# A nanobody against a POTRA domain of BamA

The target is a POTRA domain of the outer membrane protein assembly factor BamA from Nitratidesulfovibrio vulgaris.

Target sequence: LYIKKVKIEGLKELSESEVKDILALSERGMFSWFTGTGVLKDELLERDSAAITAYCLNHGYVDALVSAPKVDYEEDGIIVSFAVKEG

Starting nanobody (VHH): QVQLVESGGGVVQPGRSLRLSCAASGFTSNIVTMGWYRQAPGKQRELVASIWITDGNTNYADSVKGRFTISRDNSKNTMYLQMNSLKPEDTAVYYCATLELSDDGTGPYVHWGQGTQVTVSS

Computed backbone of the complex, before any changes:
């Protein structure tokens, strides 16, 4: 099981690639990101949601909103999605 | 419900010091970061200093490095900003902010204080 895609939707002024660089999660992934039952650890999802929010705040987007992460388990991998409203 | 109360602002001469406090209350879930932001008239709100609660890592704006220090009281949800060698350019409203993860997983929430005025002038 692996992460085949990390999406950060809703960015207008901020660069998706720069924001993805500050996340702990990335495409392909590591064994340690999953529980013994193959589920992506919530703590990493929560950490990355906070990291995106902090990134926005630190770049002047003080009204930014980041949704709860969405995790889609598919046959060939996992899609992790974050939705951002820069404000 | 979360409340943030800033205190310690005022009017001071250049070169003097102030210490800001932010008392946070009403949290039922985890605070992940705390920080100070400031806004001068006609400018965007900008980072001054922030701290990650879990590991204590700090971030400072370049304009305040070496002069300002963020800290927190581990026994309380209270954060401090020690501001030394104040300059007229530091004049702004200073806001405390926290980033909270909600219990229901609906994503992180940002909470802002009402702000405290800091004025540095001769």

Numbering is sequential along each chain and follows no antibody scheme. The site combines a helical stretch of the target, from D42 to H59, with loop residues from G60 to A68. The helical part offers acidic E46, small A50, A51 and A54, hydrophobic L57, and polar S49, T53 and N58.

All structures and outcomes here are computed predictions, untested by experiment. Each mutant is made from and compared with the baseline, the best design so far. The first baseline is the starting nanobody, which has no reliable placement on the target.

## CDR2 and CDR3 at the helix face

With W to V at position 52, in CDR2, the mutant comes out behind in the prediction. Neither design is placed with confidence, so contacts cannot explain the difference. W52 stays.

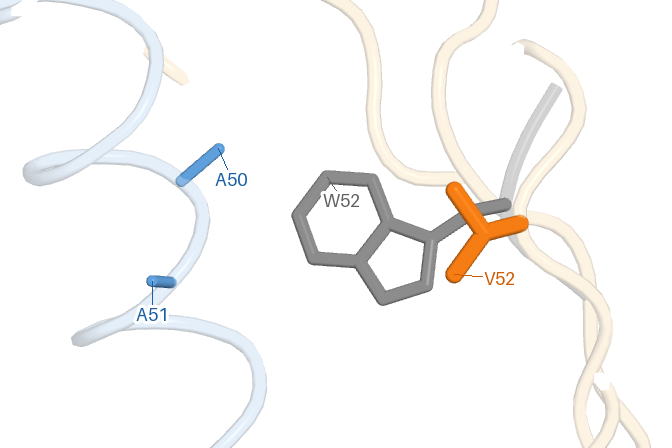
W to V at position 52, with the old side chain in gray, the new one in orange and target A50 and A51 in blue. Here and below, any dashes link polar atoms that lie close in one sampled model; the text counts only contacts that most of the models share.

L to I at position 99, in CDR3, improves the modelled interface. The nanobody now has a credible pose, with I99 resting against target A50, T53, A54 and L57. Isoleucine is the same size as leucine but branches nearer the backbone, so shape probably matters on this largely nonpolar patch. I99 joins the baseline.

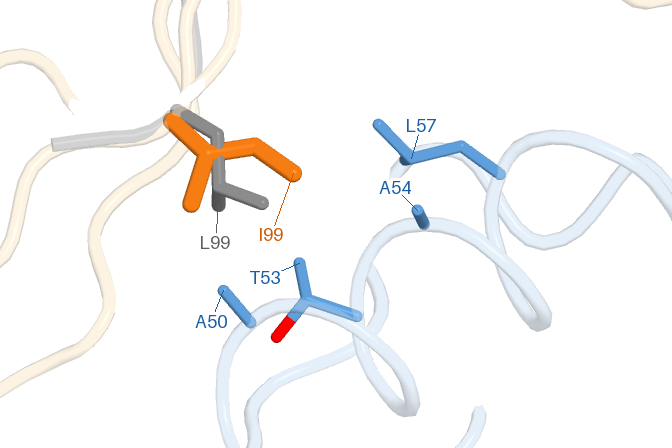
L to I at position 99, with target A50, T53, A54 and L57.

P to H at position 108, in CDR3, gives a poorer predicted binder. Proline lies against target S49 and V66. Histidine keeps S49, adds A50 and hydrogen bonds to T53, but leaves V66. The new contacts apparently do not make up for the lost packing, or for proline's restraint on the loop.

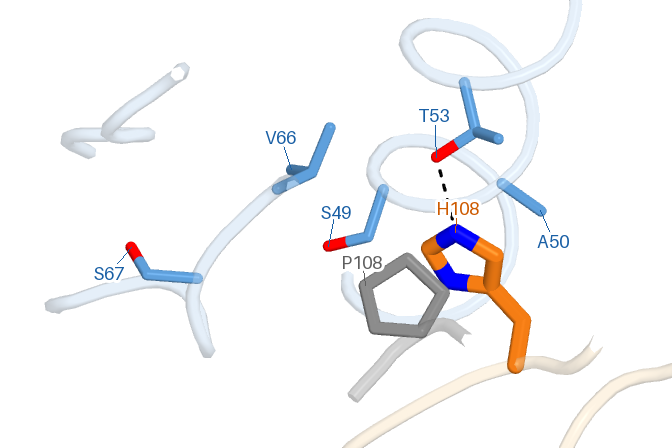
P to H at position 108, with target S49, A50, T53 and V66.

## The rim of the site

Combining L to Y at position 101 with G to W at position 107, both in CDR3, makes the modelled interface deteriorate. In the baseline, L101 meets target E46, while G107 grazes target V66, S67 and A68. The mutant has no dependable pose, perhaps because the loop cannot accommodate the added bulk.

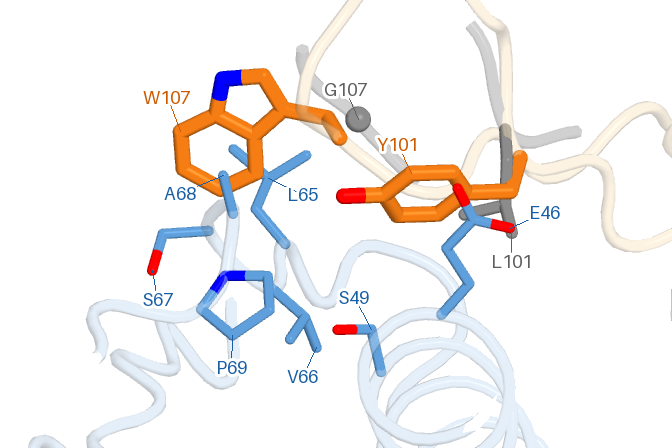
L to Y at position 101 and G to W at position 107, with target E46, S49 and L65 through P69.

On its own, L to Y at position 101 leaves the prediction about level. Tyrosine keeps target E46 and adds S49, and binder V32 settles against target A50, without evident benefit. L101 stays. Since tyrosine alone is tolerated, the preceding loss probably comes from W107 or from the pairing.

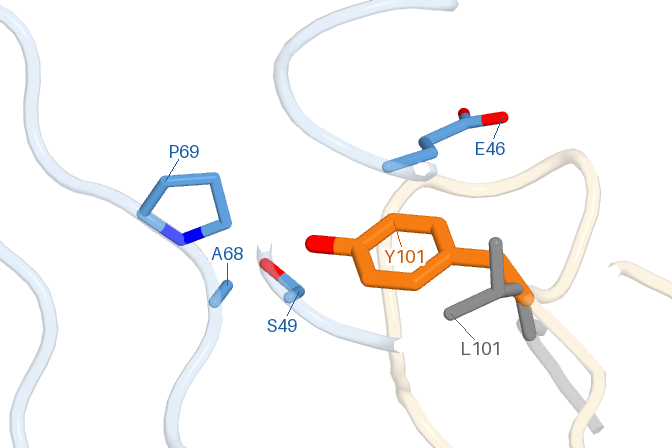
L to Y at position 101, with target E46, S49, A68 and P69.

The next mutant carries V to M at position 32, in CDR1, and G to I at position 105, in CDR3, and is a comparable predicted binder. Methionine makes fuller contact with target A50 than valine does, while isoleucine, like glycine, only brushes target A68. Neither edit is kept.

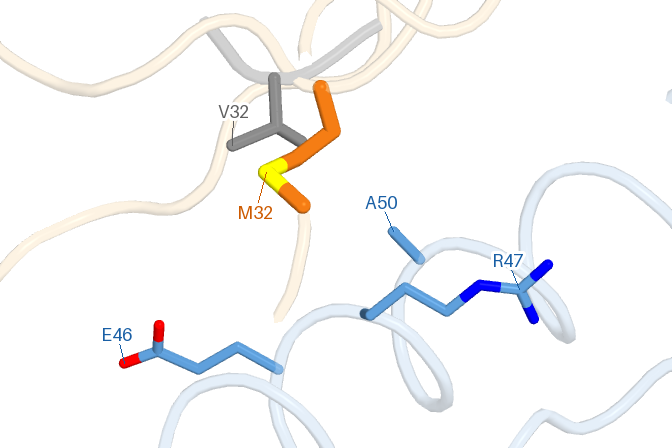
V to M at position 32, with target E46, R47 and A50.

V to I at position 110, in CDR3, makes little difference to the modelled interface. The longer side chain holds target L57 and also reaches T53. Valine seems sufficient here, and it remains.

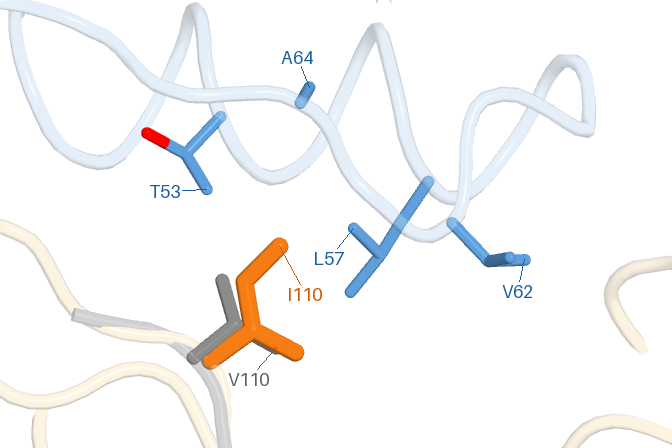
V to I at position 110, with target T53, L57, V62 and A64.

## Along the helix from E46 to N58

With T to Y at position 33, in CDR1, and G to Y at position 105, the mutant comes out far ahead in the prediction. T33 has no consistent contact, whereas Y33 lies against target A54 and hydrogen bonds to N58. Position 105 trades its glancing contact with target A68 for packing against E46, and binder W52 gains contact with target A54. The rings plausibly bridge gaps that the small residues leave open, though the gain cannot be assigned to either alone. Both enter the baseline.

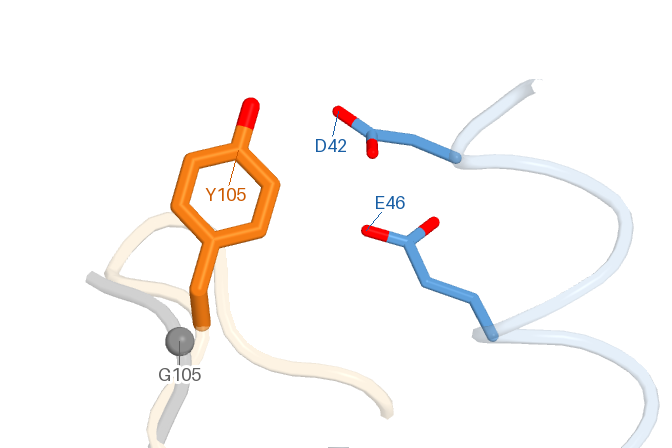
G to Y at position 105, with target D42 and E46.

Y to F at position 33 together with W to Y at position 52 yields a similar predicted binder. F33 touches target A54, L57 and N58 but lacks the hydroxyl that bonds to N58. Y52 keeps only A54 of the three target alanines under W52, and bonds to N58 itself.

The pose shifts as well. Binder S50 gains a hydrogen bond to target N58, and binder S102 a backbone bond to target E46. Binder Y37 exchanges its N58 bond for packing on target V62, while binder P108 and V110 lose target V66 and L57, respectively. Gains and losses appear to cancel, and the baseline stands.

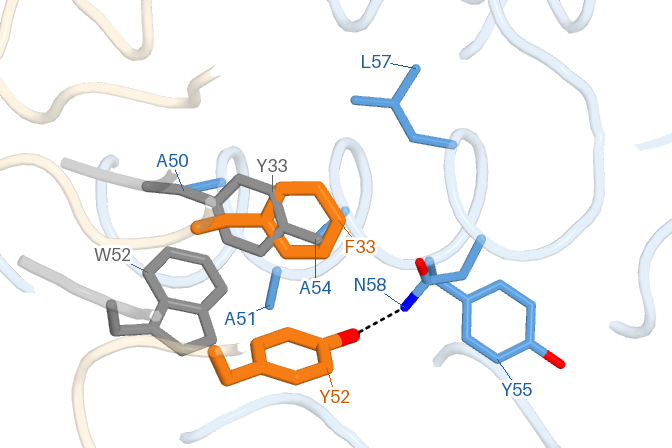
Y to F at position 33 and W to Y at position 52, with target A50, A51, A54, L57 and N58.

After Y to L at position 33 and G to S at position 107, the modelled interface deteriorates. Leucine scarcely reaches target A54 and loses the N58 bond, while serine skims target V66 through A68 as glycine does. Binder W52 also loses target A54, and framework W112 loses its hydrogen bond to the backbone of target V62. The contacts point toward position 33, but a cost from serine is not excluded.

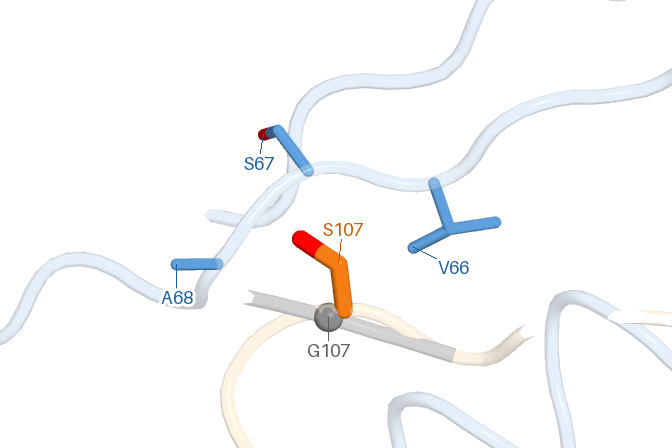
G to S at position 107, with target V66, S67 and A68.

V to Y at position 32 plus Y to H at position 33 comes out behind in the prediction. Where valine only grazes target A50, Y32 packs against A50 and E46 and hydrogen bonds to E46. H33 keeps target A54 but drops the N58 bond, and binder W112 loses target L57 and its bond to V62. Gains at one end of the site seem not to repay losses at the other.

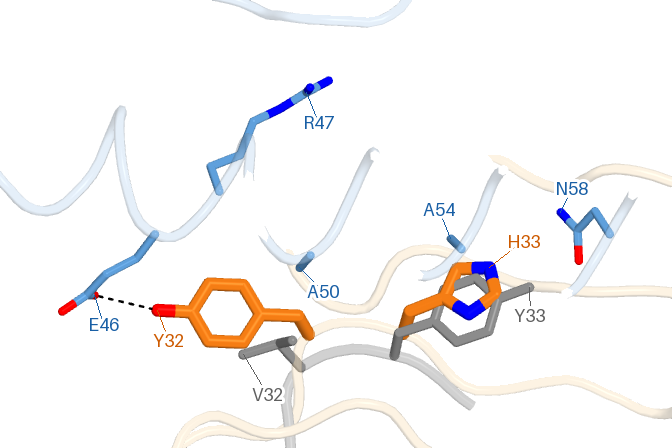
V to Y at position 32 and Y to H at position 33, with target E46, A50, A54 and N58.

## Around target R47, S49 and A50

P to W at position 108 produces a far poorer predicted binder. Proline's contacts with target S49 and V66 give way to a complex with no trustworthy pose. Together with the histidine result, this suggests a need for proline's compactness, its rigidity, or both.

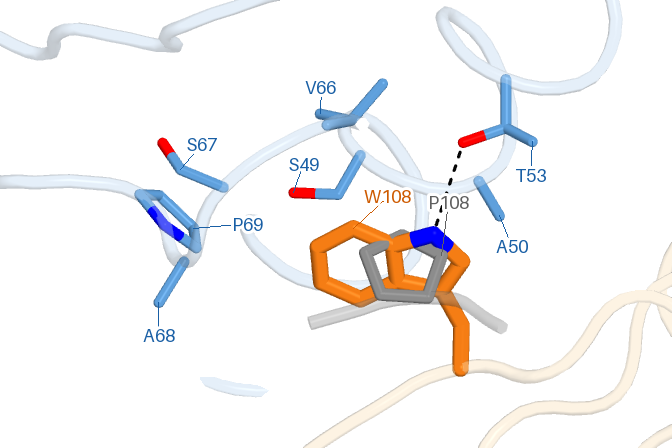
P to W at position 108, with target S49, A50, T53 and V66 through P69.

With V to F at position 32 and I to T at position 99, the modelled interface deteriorates sharply. In the baseline, V32 hardly meets target A50, while I99 covers A50, T53, A54 and L57. The mutant cannot be placed reliably. A smaller, polar residue on that patch is a likely cause, although F32 may contribute.

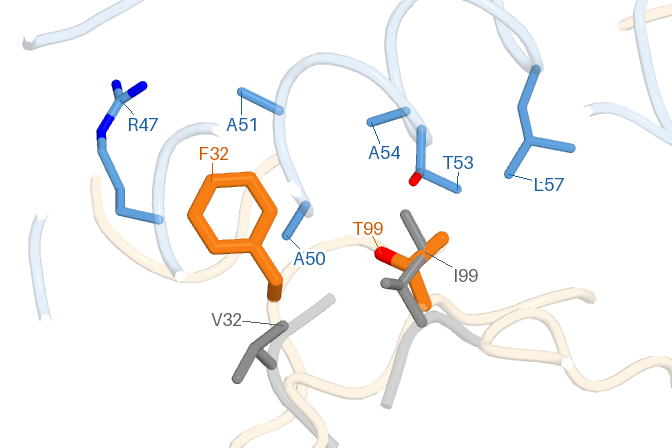
V to F at position 32 and I to T at position 99, with target R47, A50, T53, A54 and L57.

N to R at position 57, in the binder's CDR2, leaves the prediction essentially unchanged. Asparagine has no lasting contact, and arginine brings its positive charge near target R47. Any repulsion appears unimportant, and the edit is not carried forward.

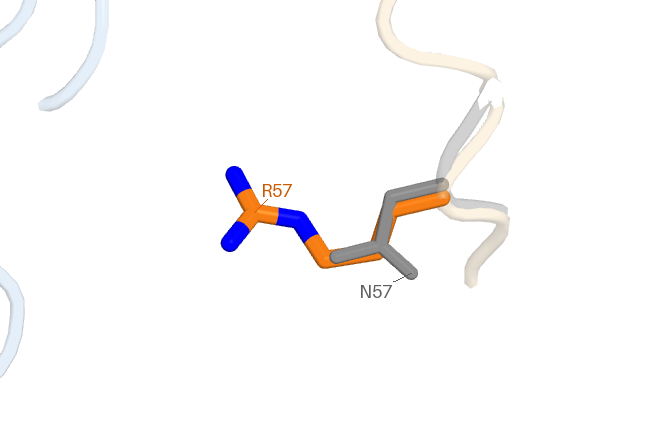
N to R at binder position 57, with no target residue near enough to draw.

W to R at position 52 puts the mutant far behind in the prediction. Tryptophan covers target A50, A51 and A54, whereas arginine leaves the pose uncertain. These alanines offer a charge no partner. As valine also falls behind in the starting design, a broad ring is probably what suits this position.

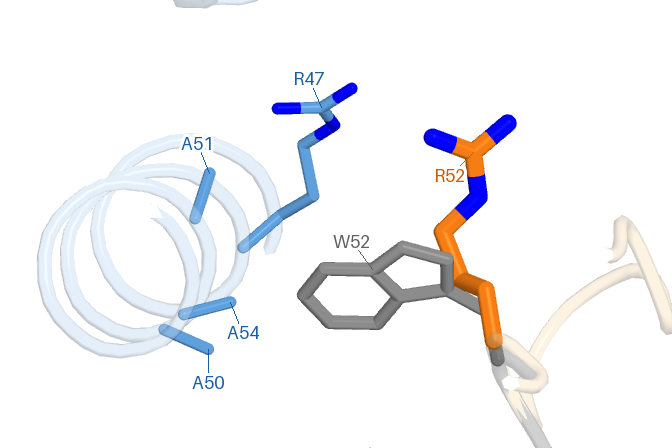
W to R at position 52, laid onto the baseline's pose, with target R47, A50, A51 and A54.

## The acidic end of the site

Y to F at position 105 gives an equivalent predicted binder. Phenylalanine retains the packing against target E46 and adds P69, which suggests that the hydroxyl is dispensable. Y105 stays.

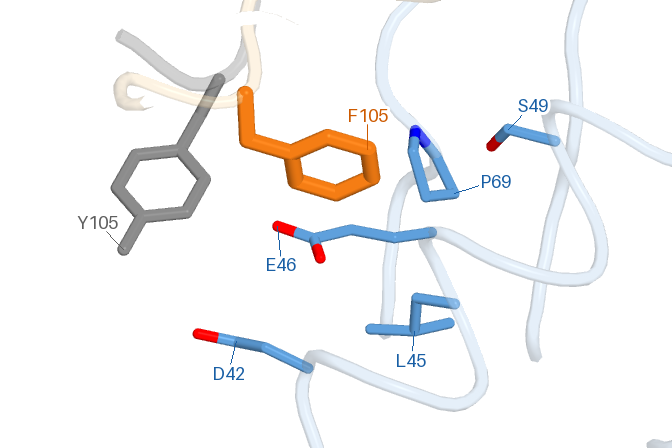
Y to F at position 105, with target D42, L45, E46, S49 and P69.

When Y to D at position 33 accompanies Y to D at position 105, the modelled interface deteriorates greatly. D33 loses the bond to target N58 and only brushes A54, while D105 replaces ring packing with a negative charge beside target E46. Binder W52 loses target A54, and binder W112 loses target L57 and its V62 bond. Lost packing and repulsion are both plausible causes, and this mutant does not separate them.

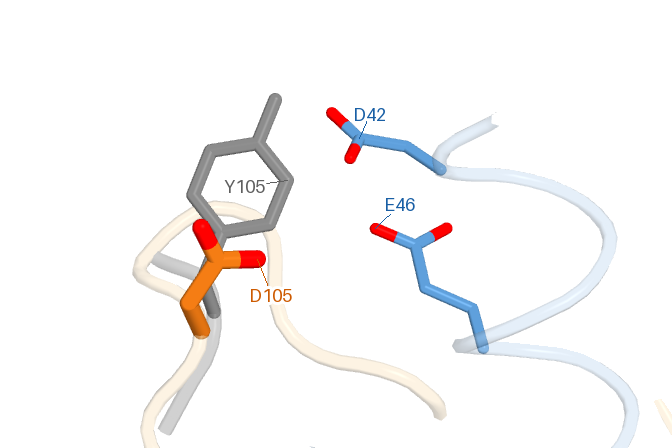
Y to D at position 105, with target D42 and E46.

## The whole interface

The best design overall carries L to I at position 99, T to Y at position 33 and G to Y at position 105. It is a far better predicted binder than the start, though its modelled interface is only moderately confident.

Final sequence: QVQLVESGGGVVQPGRSLRLSCAASGFTSNIVYMGWYRQAPGKQRELVASIWITDGNTNYADSVKGRFTISRDNSKNTMYLQMNSLKPEDTAVYYCATIELSDDYTGPYVHWGQGTQVTVSS

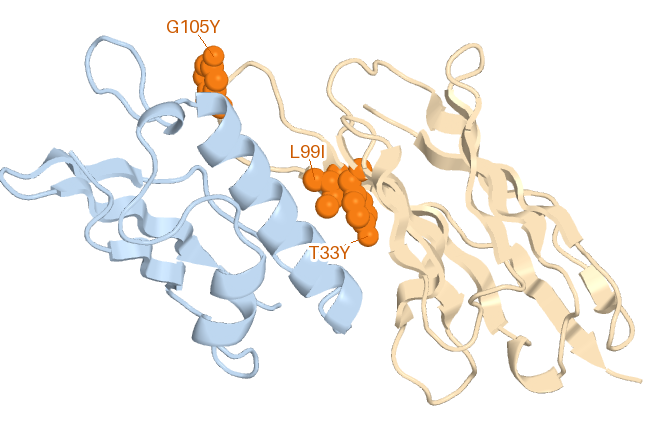
The final complex, with the target in pale blue, the binder in pale orange and the side chains that differ from the start as orange spheres.

The predictions favor nonpolar cover over the target's alanine-rich helix face, with isoleucine at binder position 99 and aromatic rings at 33 and 52. A tyrosine at one of those two positions can also hydrogen bond to target N58. They favor keeping proline at 108 and, alongside Y33, tyrosine or phenylalanine at 105 against target E46. Binder L101 and V110 add packing and tolerate tyrosine and isoleucine, respectively. Framework Y37, Q44, R45, L47 and W112 complete the modelled interface along target L57 to V62.

The predictions argue against valine or arginine at 52 and larger rings at 108. On the weaker evidence of paired edits, they also disfavor threonine at 99, tryptophan at 107, aspartate at 105, and leucine, histidine or aspartate at 33. Extra contacts at the rim bring no predicted gain by themselves, so the packing on the helix face and the hydrogen bonds around target N58 and V62 are the features to preserve first.